Scientist: The surface this nanobody covers is mostly loops, with some strand alongside, on an FeS cluster biogenesis domain-containing protein from Bacillaceae.

The target sequence is: MHLTITPEAKVLLDRLNTDNNHYLVLWYDTEGCGCGVNGIPTIRFTNEKDPLDIKVENEVYPILIHKQQATFFAEDMKLDVKGEMFRLSSPEGILNPFISAQSVCVV

The starting nanobody is: QLQLVESGGGLVQAGGSLRLSCTASGSVSYEGWFRQGPGKEREFVAYITVSNGNTYYADSVKGRFTISRDNAKNTLYLQMNSLKSEDTAVYYCAAVDADDEDKQVWGKGTRVTVSS

Predicted complex (target, then binder):
Amino acid sequence: MHLTITPEAKVLLDRLNTDNNHYLVLWYDTEGCGCGVNGIPTIRFTNEKDPLDIKVENEVYPILIHKQQATFFAEDMKLDVKGEMFRLSSPEGILNPFISAQSVCVV
Amino acid sequence: QLQLVESGGGLVQAGGSLRLSCTASGSVSYEGWFRQGPGKEREFVAYITVSNGNTYYADSVKGRFTISRDNAKNTLYLQMNSLKSEDTAVYYCAAVDADDEDKQVWGKGTRVTVSS
């Protein structure tokens, strides 16, 4: 499992990480979904590593994903910036078109 | 070129309701509402995936706001109920162009003021 982080996305992540969080986590957020059972792939900063977290390969950040949530993501992904928002995508399509800076910083 | 036009903003008392509209000039694959309050960063409110109708909300508005879309009119709605003073902001419509998903387009915004 690999996440490409574009230079623009790295700049924005560095700007947002004012609290020196050690990790990014890929997170399948079910609390924001209006349809009940569906969630949305997103990213968050964290300092906590769960025993069931696995590494996501990349060259710019320590990235984690909970083993049980990996099925909601793709083997190859890209994090870039569109209009001051993060976008998470795969070769098969967009996973999350609108990840706001505030949602990345929420504990 | 895809354009988005918001309407429906105004002044409303706390506890009141307001409905925003956003009409798109072309096909969109994802469409949503964002807002920027005084002295704040722009924040996510809600979005909809056009192909399947799935909706997603920020925690701060869940249960009070409803996003919906009239596909025949190519128009996105935000029904805002139980409004609070902290909902005061300029509300922006944003969309991903269905014909070129590298393009993301924003409207000019519509102002909502919630008075106590």

Numbering runs sequentially along each chain, with no antibody scheme. Suppose the binder gets threonine in place of Val28. What happens to binding?

Colleague: All the structures and binding outcomes here come from computation, not measurement. Binding is predicted to stay put. Neither valine nor the similarly shaped but more polar threonine keeps steady contact with the target, and the mutation is not kept.

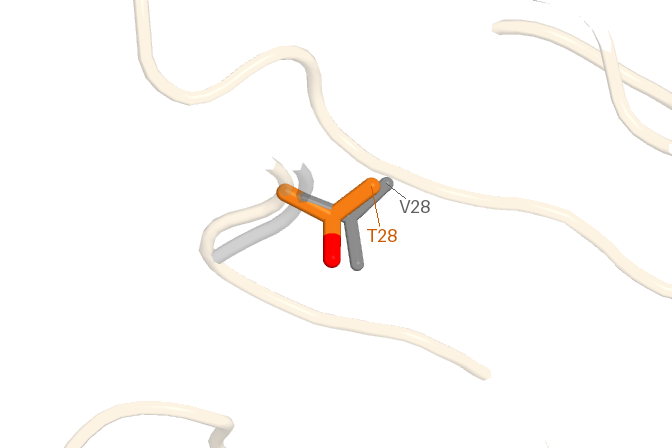
Threonine (orange) in place of binder Val28 (gray), with no target residue (blue in the close-ups) near enough to be drawn. The close-ups each come from a single predicted structure, whose polar contacts are dashed; the description keeps to bonds found in a majority of the models.

Scientist: Is binding preserved with methionine in place of Asn54?

Colleague: Yes, it is predicted to be essentially preserved. Asparagine only brushes target Cys35 and Asn38, while the longer methionine rests against that Asn38. The added loop contact brings no clear benefit, so Asn54 stays.

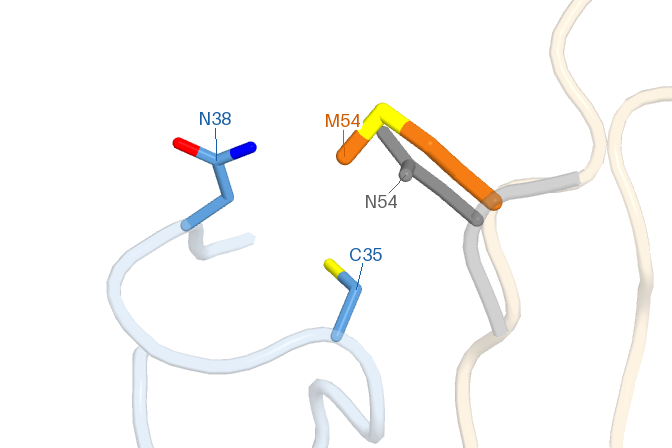
Methionine in place of binder Asn54, with target Cys35 and Asn38.

Scientist: How would binding shift with leucine in place of Tyr30?

Colleague: It is expected to weaken greatly. The tyrosine lies against target Ile94, Pro97 and Phe98 and hydrogen-bonds to the backbone of that Ile94. With leucine, no reliable bound arrangement emerges, which suggests that hydrophobicity alone is not enough here. Tyr30 stays.

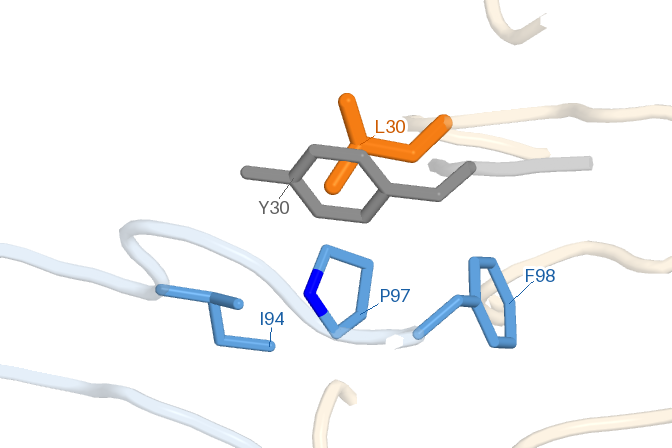
Leucine in place of binder Tyr30, with target Ile94, Pro97 and Phe98.

Scientist: Take asparagine in place of both Tyr47 and Thr55, plus leucine in place of Val96. Does that improve, impair or maintain binding?

Colleague: It impairs predicted binding. Beforehand, binder Tyr47 covers target Ile40, Pro97 and Phe98, binder Thr55 shares a backbone hydrogen bond with target Gly34, and binder Val96 touches target Phe98. The variant cannot be placed confidently and is dropped, with no single mutation identifiable as the cause.

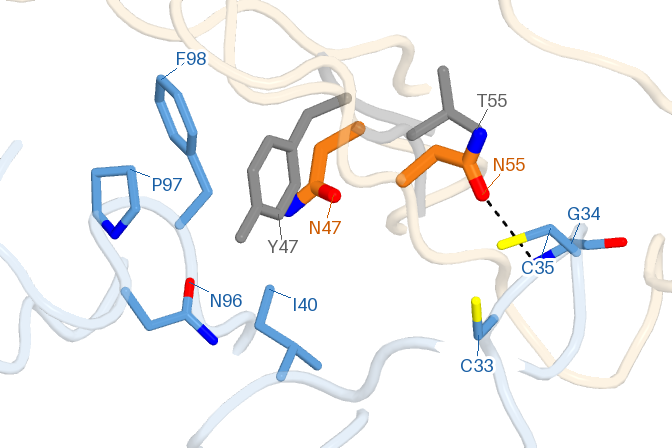
Asparagine in place of binder Thr55 and Tyr47, with target residues including Gly34, Ile40, Pro97 and Phe98.

Scientist: What happens with leucine in place of Gln104?

Colleague: Modelled binding stays about level. Glutamine hydrogen-bonds to the backbone of target Lys82 and touches target Phe98. Leucine gives up the bond but packs against both residues, apparently an even trade. The starting sequence remains the best design so far.

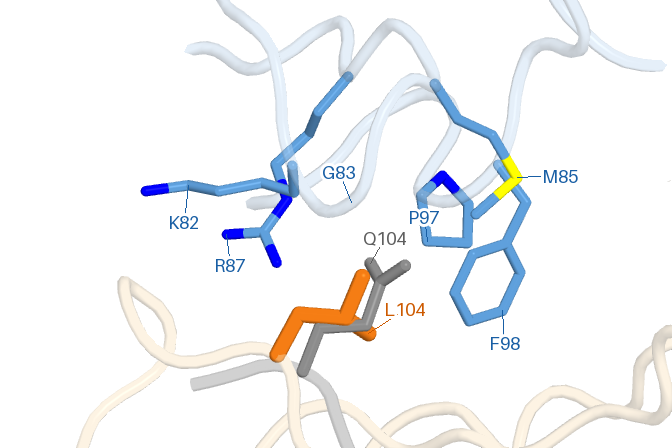
Leucine in place of binder Gln104, with target residues including Lys82 and Phe98.

Scientist: Is binding preserved with arginine in place of Asp102?

Colleague: No, predicted binding is reduced, so Asp102 stays. The aspartate just grazes target Lys82 and Arg87. Another positive charge near that pair may be repelled, though the variant's placement is too uncertain to show it.

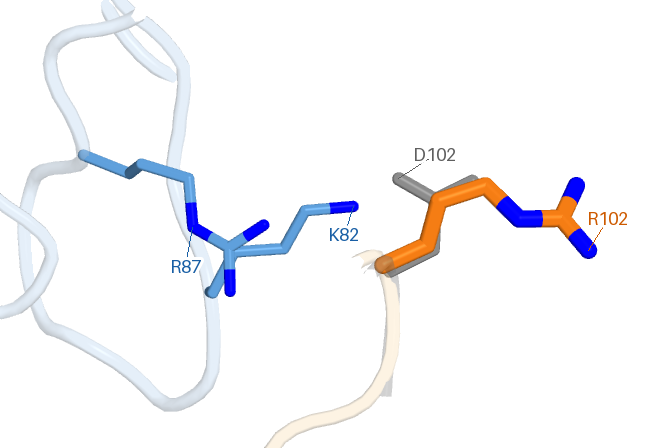
Arginine in place of binder Asp102, laid onto the earlier design's pose, with target Lys82 and Arg87.

Scientist: How would binding shift with phenylalanine in place of Tyr30, aspartate in place of Glu101 and tyrosine in place of Asp102?

Colleague: It is expected to weaken, and the variant is set aside. Phenylalanine lacks the hydroxyl for bonding to the backbone of target Ile94. Binder Glu101, which touches target Ile94 and Arg87, is shortened, and position 102 loses its charge. Any of these could matter, and there is no dependable complex to inspect.

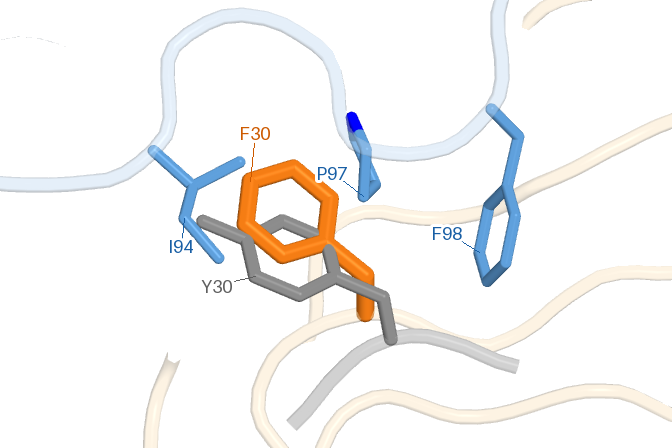
Phenylalanine in place of binder Tyr30, with target Ile94, Pro97 and Phe98.

Scientist: Estimate whether isoleucine in place of Ala94 improves, impairs or maintains binding.

Colleague: It improves predicted binding. Alanine scarcely reaches target Phe98, whereas isoleucine packs against the ring, although binder Gln104 loses its own contact there. The larger hydrophobic side chain plausibly fills spare room. This becomes the best design so far, so binder and target now each have an Ile94.

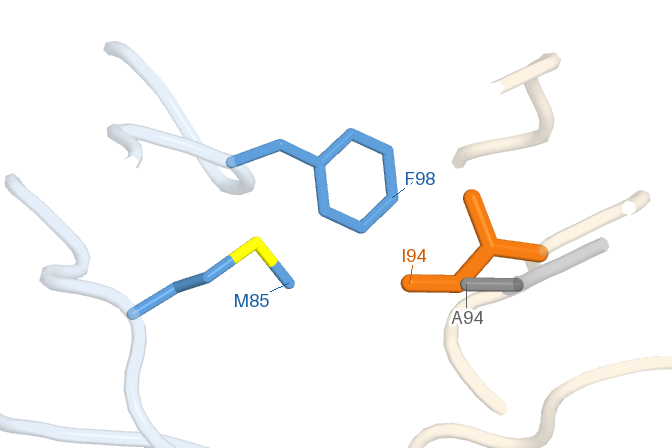
Isoleucine in place of binder Ala94, with target Met85 and Phe98.

Scientist: On that design, what happens with isoleucine in place of Tyr47?

Colleague: Predicted binding stays put. Here the tyrosine touches target Pro97 and Phe98, and isoleucine reaches both plus target Ile40. Among other adjustments, binder Asp102 gains a salt bridge to target Arg87, while binder Gln104 loses its bond to target Lys82. The ring seems dispensable, but the mutation is not adopted.

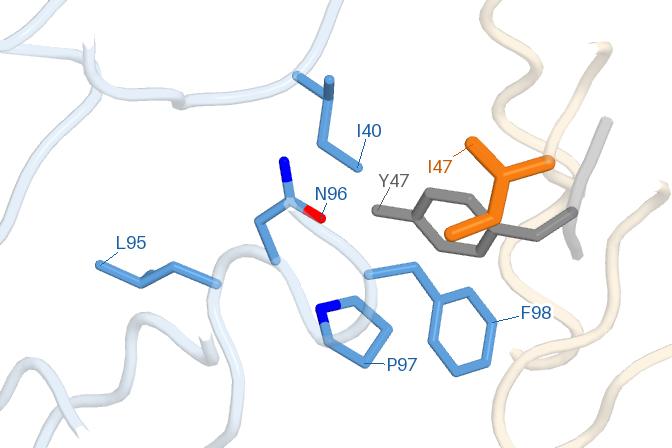
Isoleucine in place of binder Tyr47, with target residues including Ile40, Pro97 and Phe98.

Scientist: Is binding preserved with proline in place of Tyr30, threonine in place of Tyr47 and valine in place of the binder's Ile94?

Colleague: No, it is predicted to fall sharply. All three original side chains lean on target Phe98, and all three replacements are smaller. Proline also restricts the backbone. Lost packing is a reasonable guess, but no trustworthy pose supports it, and the variant is discarded.

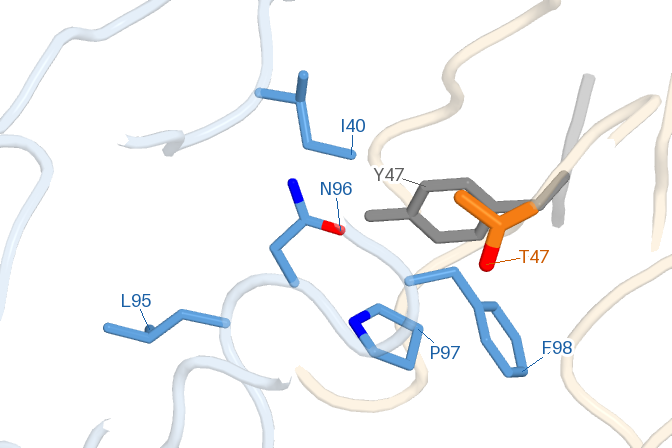
Threonine in place of binder Tyr47, with target residues including Ile40, Pro97 and Phe98.

Scientist: How would binding shift if the binder took phenylalanine in place of both Tyr47 and Ile94, and glutamate in place of Val96?

Colleague: It is expected to weaken greatly, so none is kept. These positions all meet target Phe98 beforehand, and the variant finds no convincing pose. A ring at 94 might crowd the site, and burying glutamate is generally costly, but the effects cannot be separated.

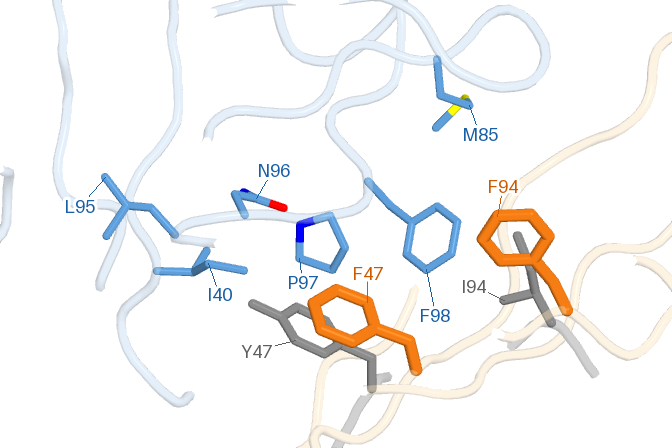
Phenylalanine in place of binder Tyr47 and Ile94, with target residues including Ile40, Met85, Pro97 and Phe98.

Scientist: Does aspartate in place of Glu101, on its own, improve, impair or maintain binding?

Colleague: It maintains predicted binding. Either acid touches target Ile94 and bonds through its backbone to target Arg87, which may be why length matters little. Binder Gln104 also switches its hydrogen bond from target Lys82 to target Arg87. Glu101 stays.

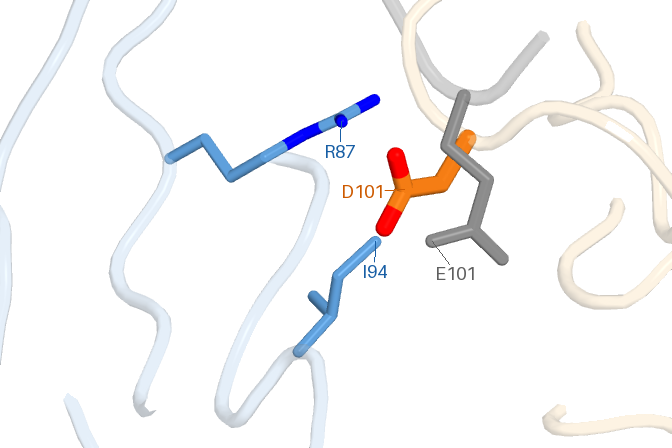
Aspartate in place of binder Glu101, with target Arg87 and Ile94.

Scientist: Suppose we introduce tyrosine in place of Gln104. What happens?

Colleague: Predicted binding increases. Glutamine contacts target Lys82 and bonds to its backbone. Tyrosine spreads across target Lys82, Gly83, Met85 and Phe98 and bonds to the backbone of target Pro97. Binder Asp102 also gains packing against target Lys82 and a salt bridge to target Arg87. Since leucine makes little difference in the starting design, the broad ring with a polar tip may be what helps. Tyr104 joins the best design so far.

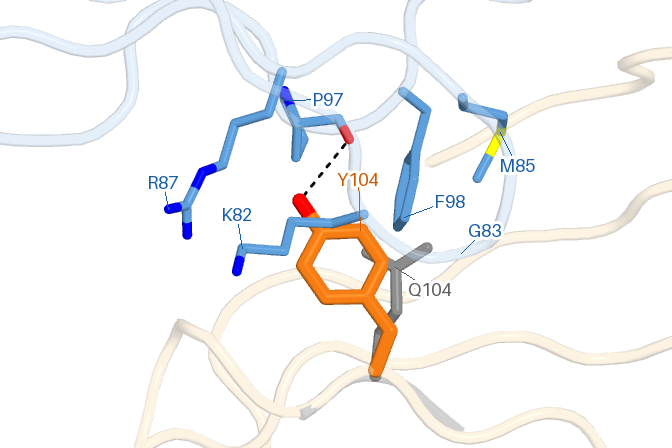
Tyrosine in place of binder Gln104, with target residues including Lys82, Gly83, Met85, Pro97 and Phe98.

Scientist: Is binding preserved with threonine in place of Val28, serine in place of Tyr47 and isoleucine in place of Lys103?

Colleague: Yes, computed binding is essentially unchanged. Serine keeps the tyrosine's contact with target Phe98 but gives up target Ile40 and Pro97. Binder positions 28 and 103 have no lasting target contact before or after. The variant is not carried forward.

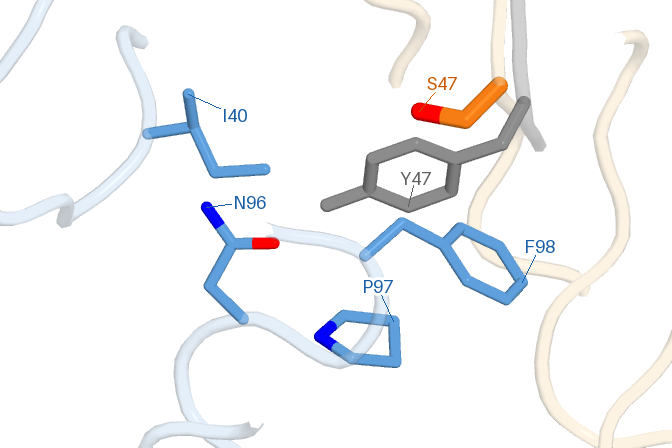
Serine in place of binder Tyr47, with target Ile40, Asn96, Pro97 and Phe98.

Scientist: How would binding shift with tryptophan in place of Tyr30, tyrosine in place of the binder's Ile94 and serine in place of Asp102?

Colleague: It is expected to weaken severely, and the variant is dropped. Two side chains that meet target Phe98 grow bulkier, and serine removes the charge that now pairs with target Lys82 and Arg87. Crowding and lost attraction are both plausible, but the binder's placement is unresolved.

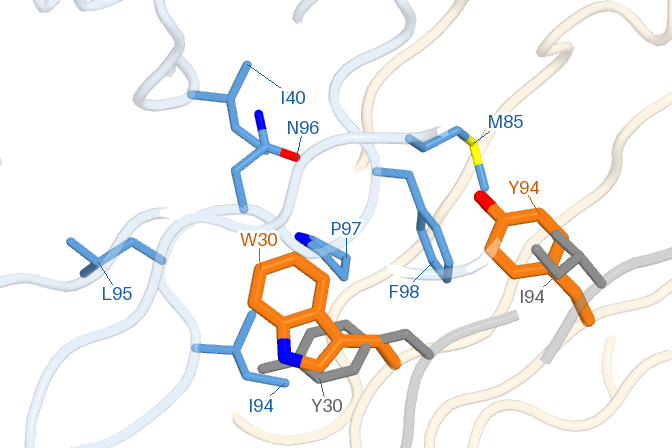
Tryptophan in place of binder Tyr30 and tyrosine in place of binder Ile94, with target residues including Met85, Ile94, Pro97 and Phe98.

Scientist: Estimate the effect of tryptophan in place of Asp102.

Colleague: It impairs predicted binding. Tryptophan lies against target Arg87 and makes a backbone hydrogen bond to target Lys82, but the salt bridges to both vanish. Binder Tyr57 and Tyr104 also lose packing against target Gly34 and Gly83, respectively. Negative charge seems to suit this spot despite nearby target Asp80, and Asp102 stays.

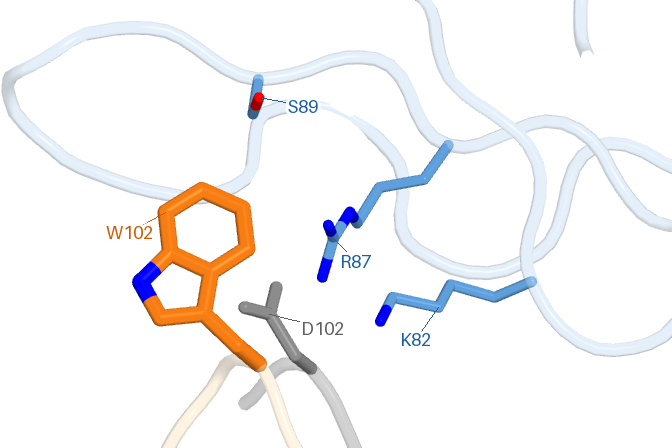
Tryptophan in place of binder Asp102, with target Lys82, Arg87 and Ser89.

Scientist: What happens with just isoleucine in place of Lys103?

Colleague: Modelled binding holds steady. Although its neighbours in the binder engage the target, neither residue at 103 does so consistently. Lysine is retained.

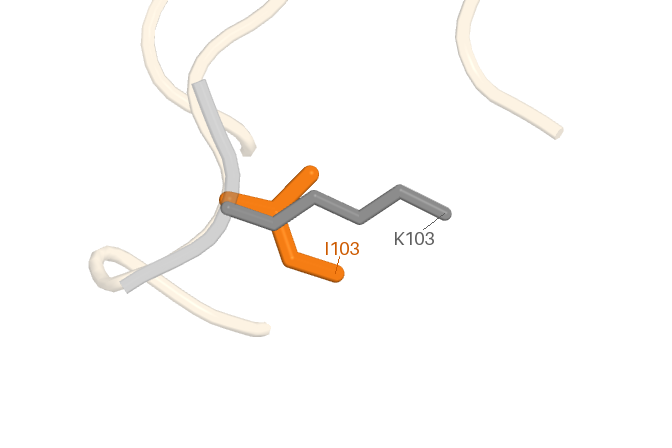
Isoleucine in place of binder Lys103, with no target residue near enough to be drawn.

Scientist: Is binding preserved with threonine in place of Val28, serine in place of Tyr47 and valine in place of Thr49?

Colleague: It is predicted to be preserved and improved, making this the best design so far. Serine keeps only target Phe98 of the tyrosine's partners, and positions 28 and 49 make no steady contact before or after. The pose shifts, however. Binder Phe44 now meets target Val37 and Phe98, and binder Glu43 meets target Gln102. Binder Tyr30 loses its bond to target Ile94, and binder Tyr57 leaves target Gly32 and Gly34. The earlier variant with Thr28 and Ser47 hints that Val49 contributes, but it also differs at 103, and the mutated residues' own contacts do not explain the gain.

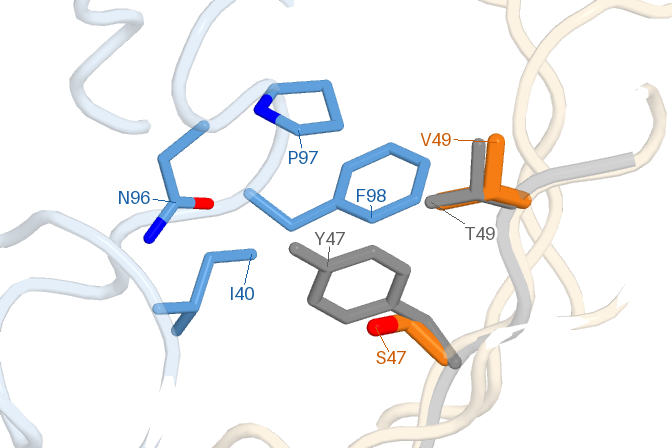
Serine in place of binder Tyr47 and valine in place of binder Thr49, with target Ile40, Asn96, Pro97 and Phe98.

Scientist: How would binding shift from there with tyrosine in place of Ser47, alanine in place of the binder's Ile94 and threonine in place of Lys103?

Colleague: It is expected to weaken, so these are not kept. Tyrosine regains target Ile40 and Pro97, but alanine hardly reaches target Phe98, and binder Phe44 lets go of target Val37 and Phe98. Position 103 still has no steady contact. Thinner packing around that target ring may be responsible, though no mutation is isolated.

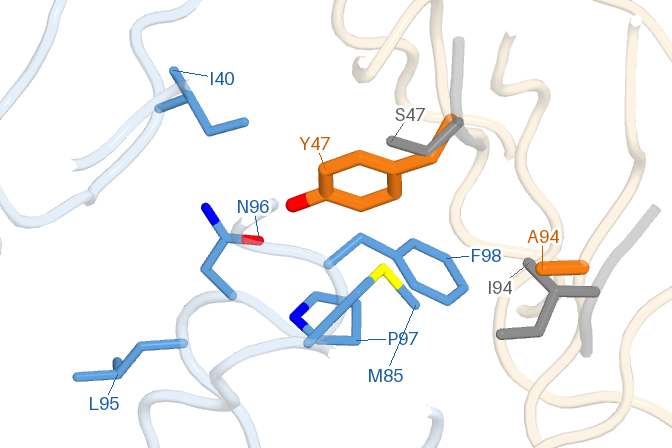
Tyrosine in place of binder Ser47 and alanine in place of binder Ile94, with target residues including Ile40, Met85, Pro97 and Phe98.

Scientist: Which design is best overall?

Colleague: The one carrying Thr28, Ser47, Val49, Ile94 and Tyr104. Its predicted binding is far better than the starting design's, and its interface is modelled with confidence.

Its sequence is: QLQLVESGGGLVQAGGSLRLSCTASGSTSYEGWFRQGPGKEREFVASIVVSNGNTYYADSVKGRFTISRDNAKNTLYLQMNSLKSEDTAVYYCIAVDADDEDKYVWGKGTRVTVSS

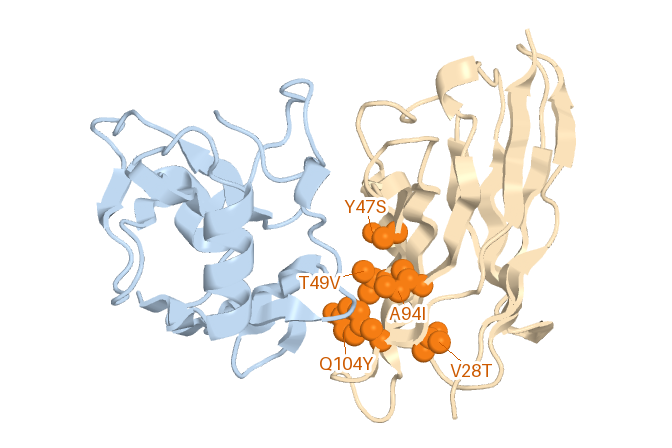
The whole final complex, with the target pale blue, the binder pale orange and the side chains that differ from the start as orange spheres.

Scientist: So what does this target want from a binder?

Colleague: The predictions favor hydrophobic packing around target Phe98, supplied by binder Tyr30, Phe34, Phe44, Ile94, Val96 and Tyr104. The clearest gains come from isoleucine at 94, which reaches that ring, and tyrosine at 104, which combines broad packing with a hydrogen bond to the target backbone. They also favor aspartate at binder position 102, facing target Lys82 and Arg87, and tyrosine at 30, since every variant replacing either fares worse.

There is more freedom at binder position 47, which tolerates tyrosine, isoleucine or serine, at 101, which takes either acid, and at 28 and 103. The predictions argue against leucine at 30 and against arginine or tryptophan at 102. More tentatively, because these appear only in combinations, they discourage an aromatic ring at 94 or a charge at 96, beside target Phe98.